# Nanobody design against a DUF3240 domain-containing protein

The target is a DUF3240 domain-containing protein from Alphaproteobacteria.

Target sequence: MTLCLLTITTPSAVEDVIVDWFLEQEDIGDFNSMPAFGHGSHEGKMSVAERVTGRSRKTMFQLHLSLPTVERILAKLKKDFAGTEIHYMMSPLMRAGDLTAYEA

Starting nanobody, numbered sequentially along the chain: EVQLQASGGGLVQAGGSLRLSCAASRSIEEFLILGWYRQAPGKQRELVASIVGGNYKYYPDSVKGRFAISRDNAENTVYLQMNSLKPEDTAVYYCNTVLSGDEQFWGQGTQVTVSS

Folding the sequences together gives this model.
């Protein structure tokens, strides 16, 4: 089974909604969120200040999930949040776990 | 800037229904979040319904199954259908829209009073 790091970047305004949505999914365990800034000229539902600076407030989520679970989650996010600018990245993981369970 | 005009409040008997409307001064398709909040005297303002990304609707447990948020993009209007109203639903109701970067816009409140 392929373990993946799924990174999801959303506008900061929807962070709490996305957190609640993840918590409702049966096969998502723990995940992290972190603040970020998006840079560029991409359009979206940006404020005037964001358009002037070219910098938008984002939240990044990190989840480590099996590949089948990542595919299912991405499909559901696409369905539920079609009007929300969400960027994703998938990376293979060699390993992930709690440090107390680590064995070389 | 965005102007939001909430209307449709009033006095209603317990068990009754009301439909609130919020007309926006520009296209509601431009916002990330469309929402309704309420504030009762002496309490903090609380969310009662939202639409995120045009499809995802959220309701807290206190109103789930009784309230329904909807939108009419052609009329630039957001609605809150409130059914099975209870005296504890008595509050001033506000509509709200959000852009990225947490910029929010608020309408004037509309009073809803539910008598027993």
């Amino acid at each position: 089974m392929t373990l993946c790091l799924l990174t999801i970047t959303t506008p900061s305004a929807v962070e709490d909604v996305i957190v609640d949505w993840f918590l409702e999914q049966e096969d998502i365990g723990d995940f992290n969120s972190m603040p970020a800034f998006g840079h560029g000229s991409h359009e979206g539902k940006m404020s005037v200040a964001e358009r002037v600076t070219g910098r938008s407030r984002k939240t990044m989520f990190q989840l480590h999930l099996s590949l089948p679970t990542v595919e299912r989650i991405l499909a559901k996010l696409k369905k539920d949040f079609a009007g929300t600018e969400i960027h994703y990245m998938m990376s293979p993981l060699m390993r992930a776990g709690d440090l107390t369970a680590y064995e070389a | 800037e965005v102007q939001l005009q909430a209307s449709g409040g009033g006095l209603v008997q317990a068990g009754g229904s009301l439909r609130l409307s919020c007309a926006a001064s520009r296209s509601i398709e431009e916002f990330l979040i469309l929402g309704w909040y309420r504030q009762a005297p002496g309490k903090q303002r609380e969310l009662v319904a939202s639409i995120v990304g045009g499809n995802y609707k959220y309701y807290p447990d206190s109103v789930k199954g009784r309230f329904a948020i909807s939108r009419d993009n052609a009329e630039n209007t957001v609605y809150l259908q409130m059914n099975s109203l209870k005296p504890e639903d008595t509050a001033v109701y506000y509509c709200n829209t959000v852009l990225s970067g947490d910029e929010q816009f608020w309408g004037q409140g509309t009073q809803v009073t539910v008598s027993s």

All structures and effects on binding described here come from computation, not experiment.

## Design 1

The nanobody takes three mutations: glutamate 30 to tyrosine and isoleucine 33 to valine in CDR1, and aspartate 102 to leucine in CDR3. Predicted affinity decreases. Originally, Glu30 grazes target Lys45, Ile33 packs against target Ala13 and Val14, and Asp102 forms a salt bridge with target Arg57. Valine is shorter and leucine uncharged, so either could contribute, but the variant cannot be placed reliably.

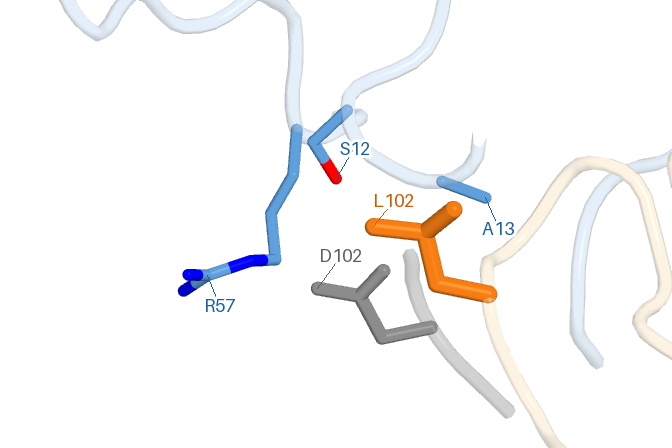
Aspartate 102 to leucine, overlaid on the earlier pose near target Ser12, Ala13 and Arg57, with the old side chain gray, the new one orange and target residues blue. Here and below, any dashes link polar atoms that lie close in one sampled model; the discussion ignores those that don't recur across predictions.

## Design 2

Glycine 53 to aspartate in CDR2 accompanies leucine 99 to serine and glycine 101 to alanine in CDR3. The predicted effect is negative. Gly53 lies lightly against the target's Ala82–Thr84 loop, Leu99 rests on target Lys45, and the Gly101 backbone hydrogen-bonds to target Glu50. No dependable pose emerges afterward, and the mutations' effects cannot be separated.

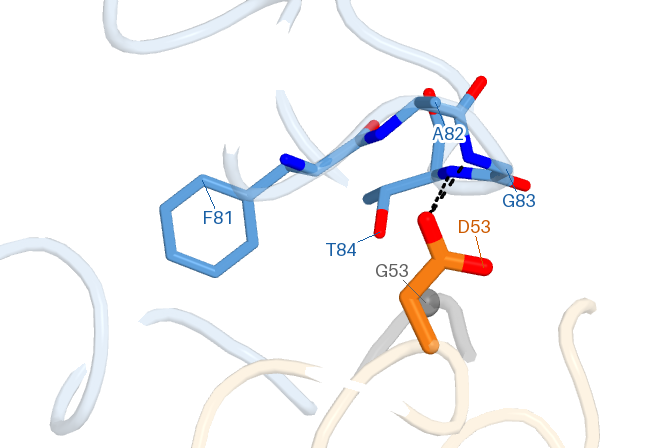
Glycine 53 to aspartate, with target Phe81, Ala82, Gly83 and Thr84.

## Design 3

Mutating tyrosine 56 to isoleucine in CDR2 is predicted to impair binding. The tyrosine packs against Val17, Trp21, Asp80 and Phe81 on the target's helices. A shorter, branched side chain probably covers this largely hydrophobic patch less well, although the new pose is uncertain.

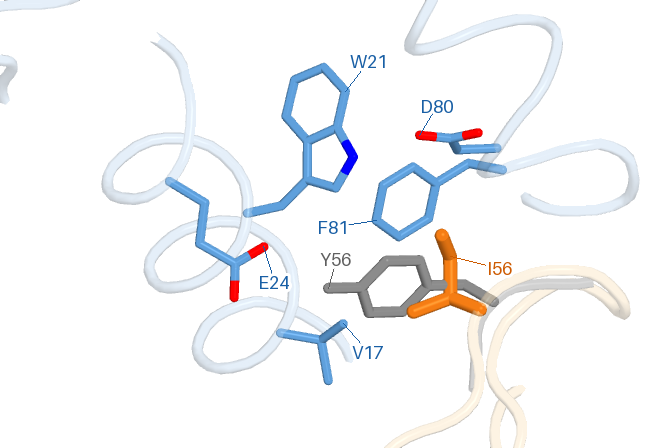
Tyrosine 56 to isoleucine, with target Val17, Trp21, Asp80 and Phe81.

## Design 4

With leucine 99 to proline in CDR3, predicted affinity is about the same. Proline loses leucine's contact with target Lys45, and the nanobody's Ser100 and Gly101 lose hydrogen bonds to Lys45 and Glu50. In possible compensation, its Glu30 gains a salt bridge to Lys45, and Ser100 packs against that lysine. The starting design remains the running best.

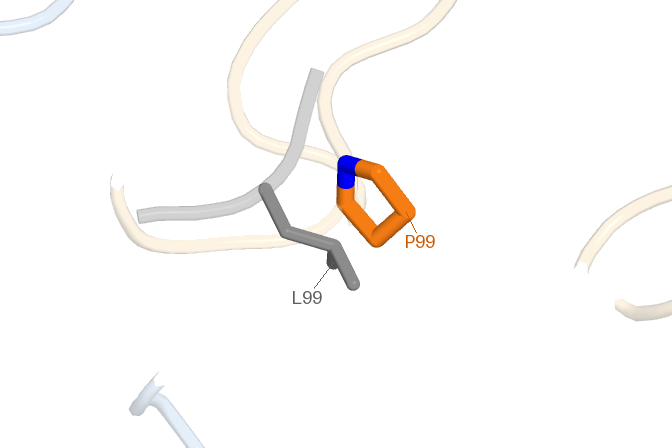
Leucine 99 to proline, with the old binder overlaid on the new pose and no target residue close enough to draw.

## Design 5

Leucine 99 to threonine leaves predicted affinity essentially unchanged. Threonine only brushes target Ala13, and the same Ser100 and Gly101 hydrogen bonds disappear, this time with no gain elsewhere. Those bonds and the leucine's packing therefore seem to contribute little. The mutation is not kept.

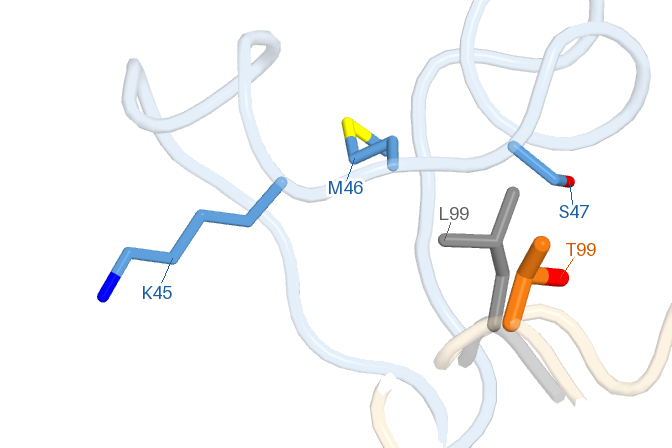
Leucine 99 to threonine, with target Lys45, Met46 and Ser47.

## Design 6

Glutamate 29 to aspartate in CDR1 has a neutral predicted effect. A backbone hydrogen bond to target Lys45 fades to a slight contact, again suggesting that little depends on this lysine. Glu29 stays.

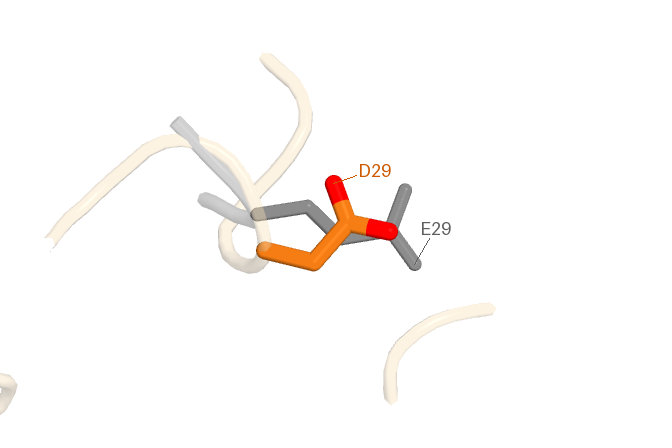
Glutamate 29 to aspartate, with no target residue close enough to draw.

## Design 7

For tyrosine 56 to leucine, predicted affinity is lower. As with isoleucine, no reliable pose is found. Hydrophobicity alone appears insufficient here: the patch around target Trp21 and Phe81 may need the reach and flat face of a ring.

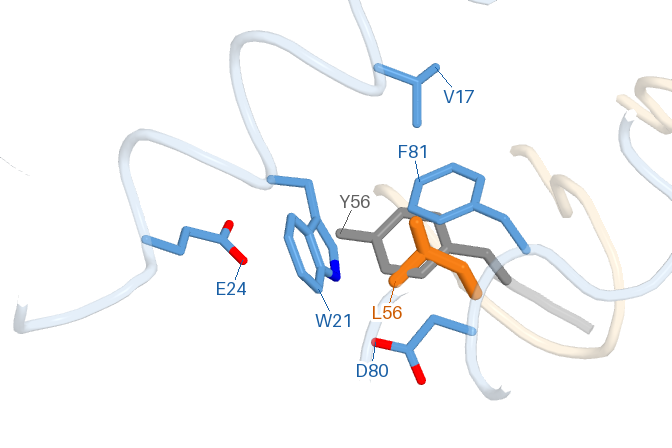
Tyrosine 56 to leucine, with target Val17, Trp21, Asp80 and Phe81.

## Design 8

Glycine 54 to leucine in CDR2 increases predicted affinity. Glycine makes no lasting contact, whereas leucine packs against target Ala82 and Gly83 and forms a hydrogen bond with Ala82, backbone to backbone. These small residues likely leave room for a bulky neighbor to cover the loop. This becomes the running best.

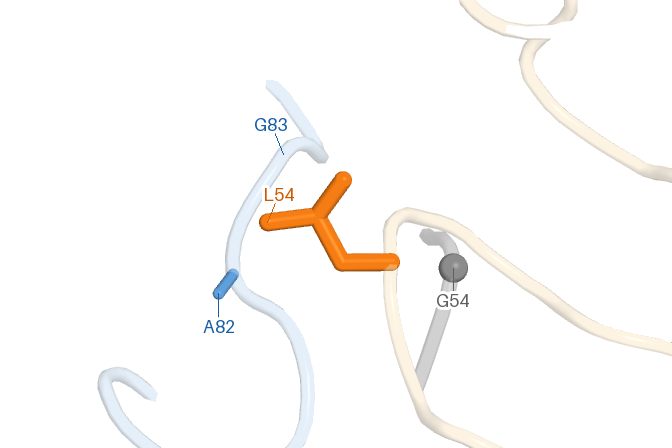
Glycine 54 to leucine, with target Ala82 and Gly83.

## Design 9

Next door, glycine 53 to glutamate lowers predicted affinity. Glycine just reaches target Ala82, Gly83 and Thr84, and the variant has no trustworthy pose. There may be no room for an acidic side chain, or CDR2 may need glycine's flexibility. Either would also fit the aspartate in design 2.

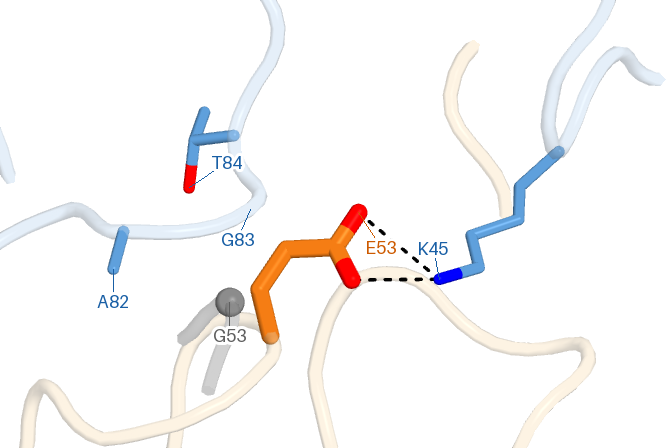
Glycine 53 to glutamate, with target Lys45, Ala82, Gly83 and Thr84.

## Design 10

Glycine 101 to aspartate in CDR3 is predicted to improve binding. Glycine's backbone hydrogen bonds to target Glu50 and Arg57 give way to packing against both and a hydrogen bond to target Ser47. The nanobody's Ser100 gains backbone hydrogen bonds to target Ser12, and its Glu29 regains one to Lys45. These gains apparently outweigh the loss of Asp102's salt bridge and the new negative charge near Glu50. Asp101 joins Leu54 in the running best.

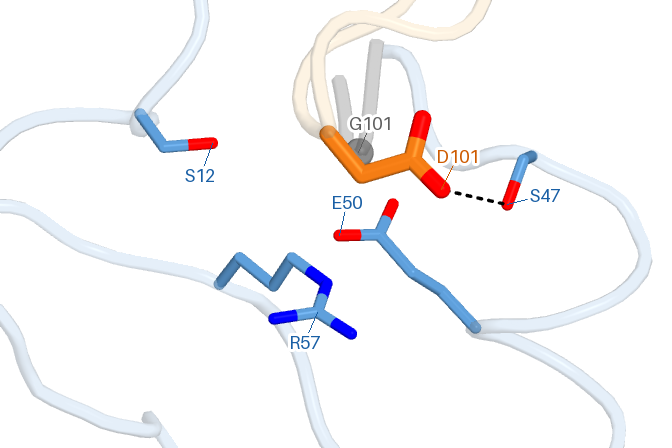
Glycine 101 to aspartate, with target Ser12, Ser47, Glu50 and Arg57.

## Design 11

CDR3 receives leucine 99 to glutamine, serine 100 to tryptophan and aspartate 102 to isoleucine. Predicted affinity decreases sharply. In the running best, Leu99 packs against target Lys45 and Ser47, and Asp102 against Ala13. Ser100 lies against target Pro11 and hydrogen-bonds to Ser12, Ala13, Lys45 and Glu50. Tryptophan might crowd that site and isoleucine has no polar group, but without a credible pose the cause stays open.

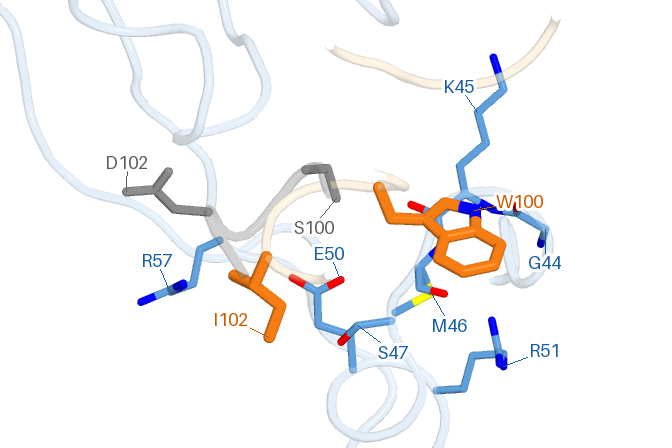
Serine 100 to tryptophan and aspartate 102 to isoleucine, with target Lys45, Ser47, Glu50 and Arg57.

## Design 12

The same positions take leucine 99 to aspartate, serine 100 to histidine and aspartate 102 to glutamine. Predicted affinity is higher, and the pose shifts. Asp99 has no persistent contact, and His100 gives up serine's network, only skimming target Gly83. Gln102 now packs against target Pro11 and Ala13 and hydrogen-bonds to the backbones of Ser12, Ala13 and Arg57, a role suited to an amide that both donates and accepts.

In CDR2, Tyr58 gains packing against target Val17 and Asp20 and a hydrogen bond to Asp20. The nanobody's Glu29 and Leu32 let go of Lys45, and Asp101 loses its bond to Ser47. No single mutation can be credited, and all three enter the running best.

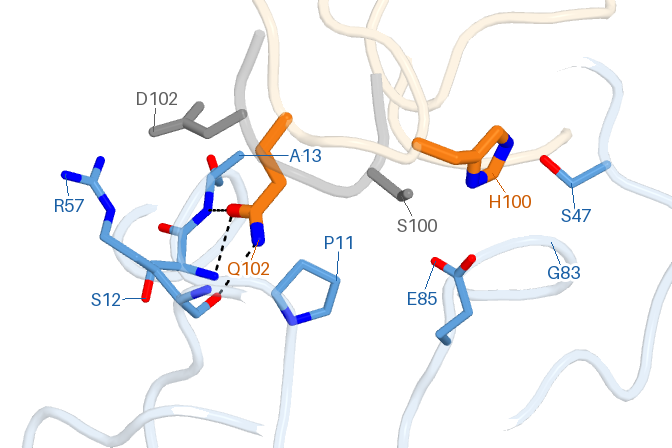
Serine 100 to histidine and aspartate 102 to glutamine, with the old binder overlaid on the new pose near target Pro11, Ser12, Ala13, Arg57 and Gly83.

## Design 13

Leucine 32 to alanine in CDR1 has a strongly negative predicted effect. Leucine packs against target Pro11, Val14 and Thr84, while alanine scarcely reaches Ala13 and Val14. The nanobody's Ile33, Tyr58 and Gln102 each lose a contact too, suggesting that leucine's bulk seats the wider interface.

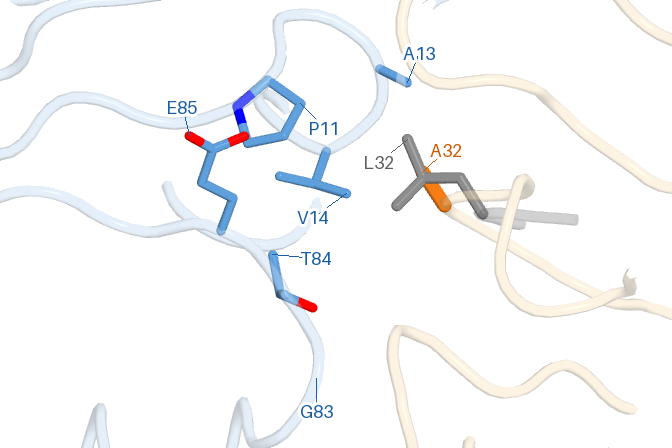
Leucine 32 to alanine, with target Pro11, Ala13, Val14 and Thr84.

## Design 14

In CDR2, leucine 54 to glutamate, tyrosine 56 to isoleucine and tyrosine 58 to arginine together give much lower predicted affinity. Glu54 loses the hold on target Ala82 and Gly83. Ile56 keeps target Asp80 and Phe81 but misses Val17 and Trp21, consistent with design 3. Arg58 packs against target Asp16 and Val17 and replaces tyrosine's hydrogen bond to Asp20 with a salt bridge, which does not rescue the combination.

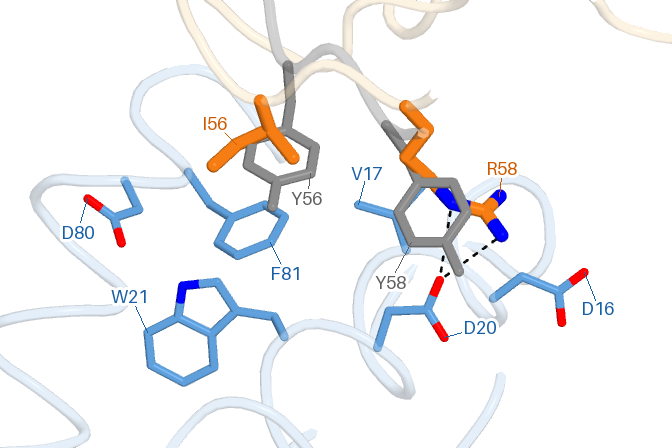
Tyrosine 56 to isoleucine and tyrosine 58 to arginine, with target Val17, Asp20, Trp21, Asp80 and Phe81.

## Design 15

Glutamate 30 to tyrosine, leucine 54 to tyrosine and aspartate 101 to glutamate make no appreciable difference to predicted affinity. Position 30 stays clear of the target. Tyr54 preserves leucine's packing and backbone hydrogen bond, so the Ala82 loop seems to accept either side chain. Glu101 rests against target Ser47, without the close like-charge contact to Glu50. None is carried forward.

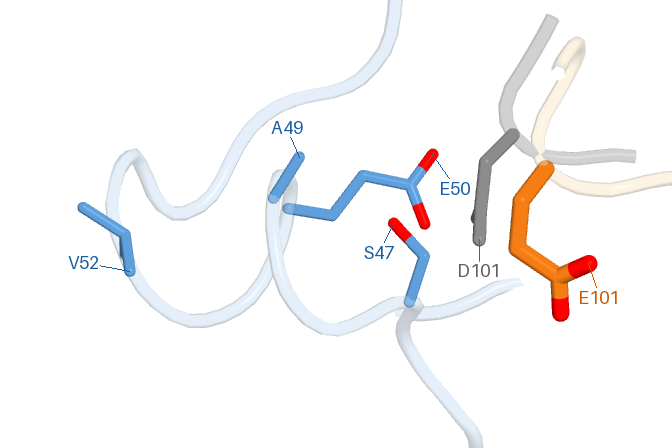
Aspartate 101 to glutamate, with target Ser47, Ala49, Glu50 and Val52.

## Design 16

Glutamine 102 to methionine is predicted to impair binding severely. Methionine is similar in length but lacks the amide that bonds to the target backbone at Ser12, Ala13 and Arg57. The variant has no convincing pose, which suggests that filling the space is not enough.

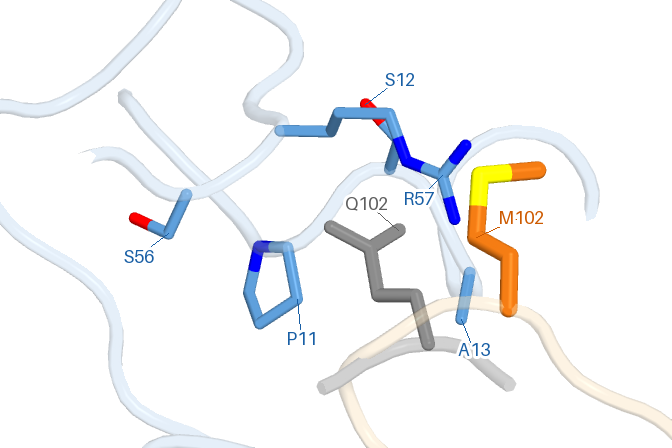
Glutamine 102 to methionine, with target Pro11, Ser12, Ala13 and Arg57.

## Design 17

With glutamine 102 to threonine, predicted affinity falls steeply. Threonine packs against target Ser12 and Ala13 and hydrogen-bonds to Arg57, but glutamine's backbone partners and Pro11 contact are lost. The nanobody's Asp101 regains its bond to Ser47, while Tyr58 leaves Val17. Together with methionine, this points to a need for both length and polarity.

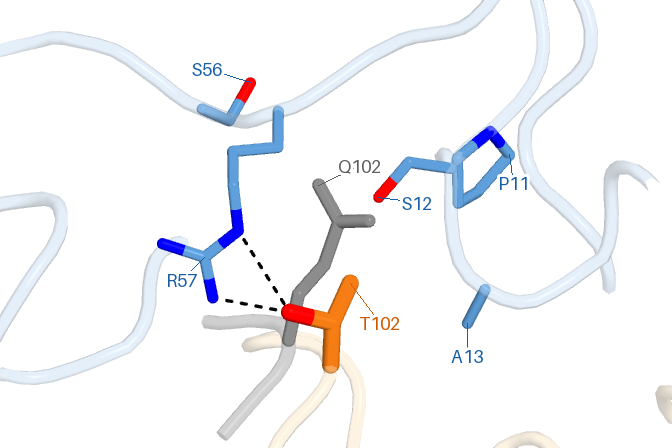
Glutamine 102 to threonine, with target Pro11, Ser12, Ala13 and Arg57.

## Design 18

Histidine 100 to asparagine decreases predicted affinity. A faint contact with target Gly83 becomes one with Lys45, which explains little. The nanobody's Tyr58 also loses its packing against target Val17, so histidine may support the pose indirectly.

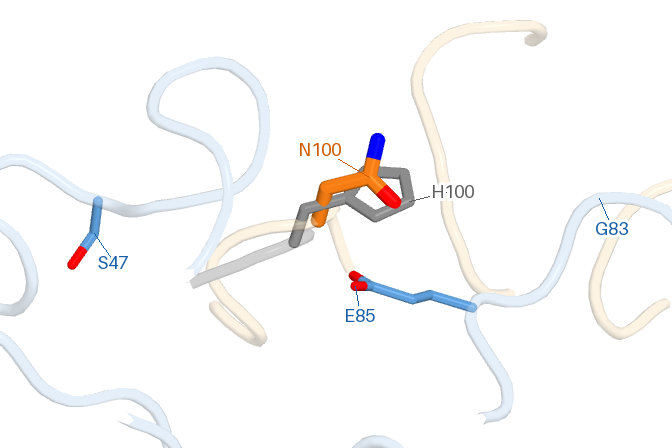
Histidine 100 to asparagine, with target Ser47, Gly83 and Glu85.

## The overall best and what the target wants

Design 12 is the overall best, with far higher predicted affinity than the start and a confidently modelled interface. It carries Leu54, Asp99, His100, Asp101 and Gln102.

Final sequence: EVQLQASGGGLVQAGGSLRLSCAASRSIEEFLILGWYRQAPGKQRELVASIVGLNYKYYPDSVKGRFAISRDNAENTVYLQMNSLKPEDTAVYYCNTVDHDQEQFWGQGTQVTVSS

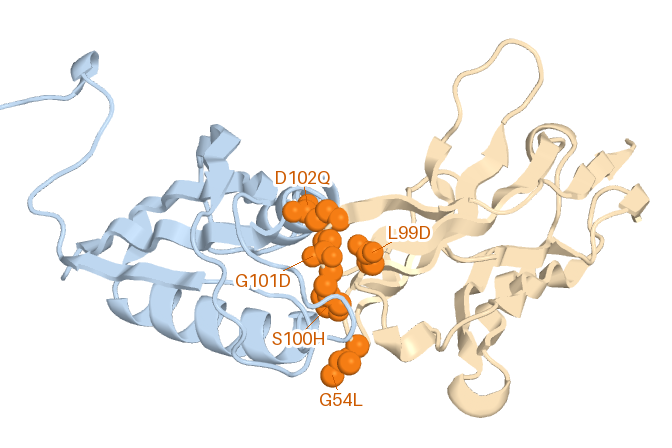
The final complex, with the target pale blue, the nanobody pale orange and side chains that differ from the start as orange spheres.

The predictions favor broad hydrophobic coverage. Nanobody Leu32, Ile33 and Val52 surround target Val14, and position 32 needs its bulk. In CDR2, they favor an aromatic ring at 56 against target Trp21 and Phe81, and leucine or perhaps tyrosine at 54 over target Ala82 and Gly83. Tyr58 adds packing and a hydrogen bond at target Asp20, though it is never mutated alone.

In CDR3, the predictions favor a long amide at 102 that reaches the target backbone at Ser12, Ala13 and Arg57, histidine over asparagine at 100, and an acidic residue at 101. Position 99 appears tolerant, and contacts with target Lys45 seem dispensable. They argue against alanine at 32, an acidic side chain at 53, aliphatic replacements at 56, and short or nonpolar side chains at 102.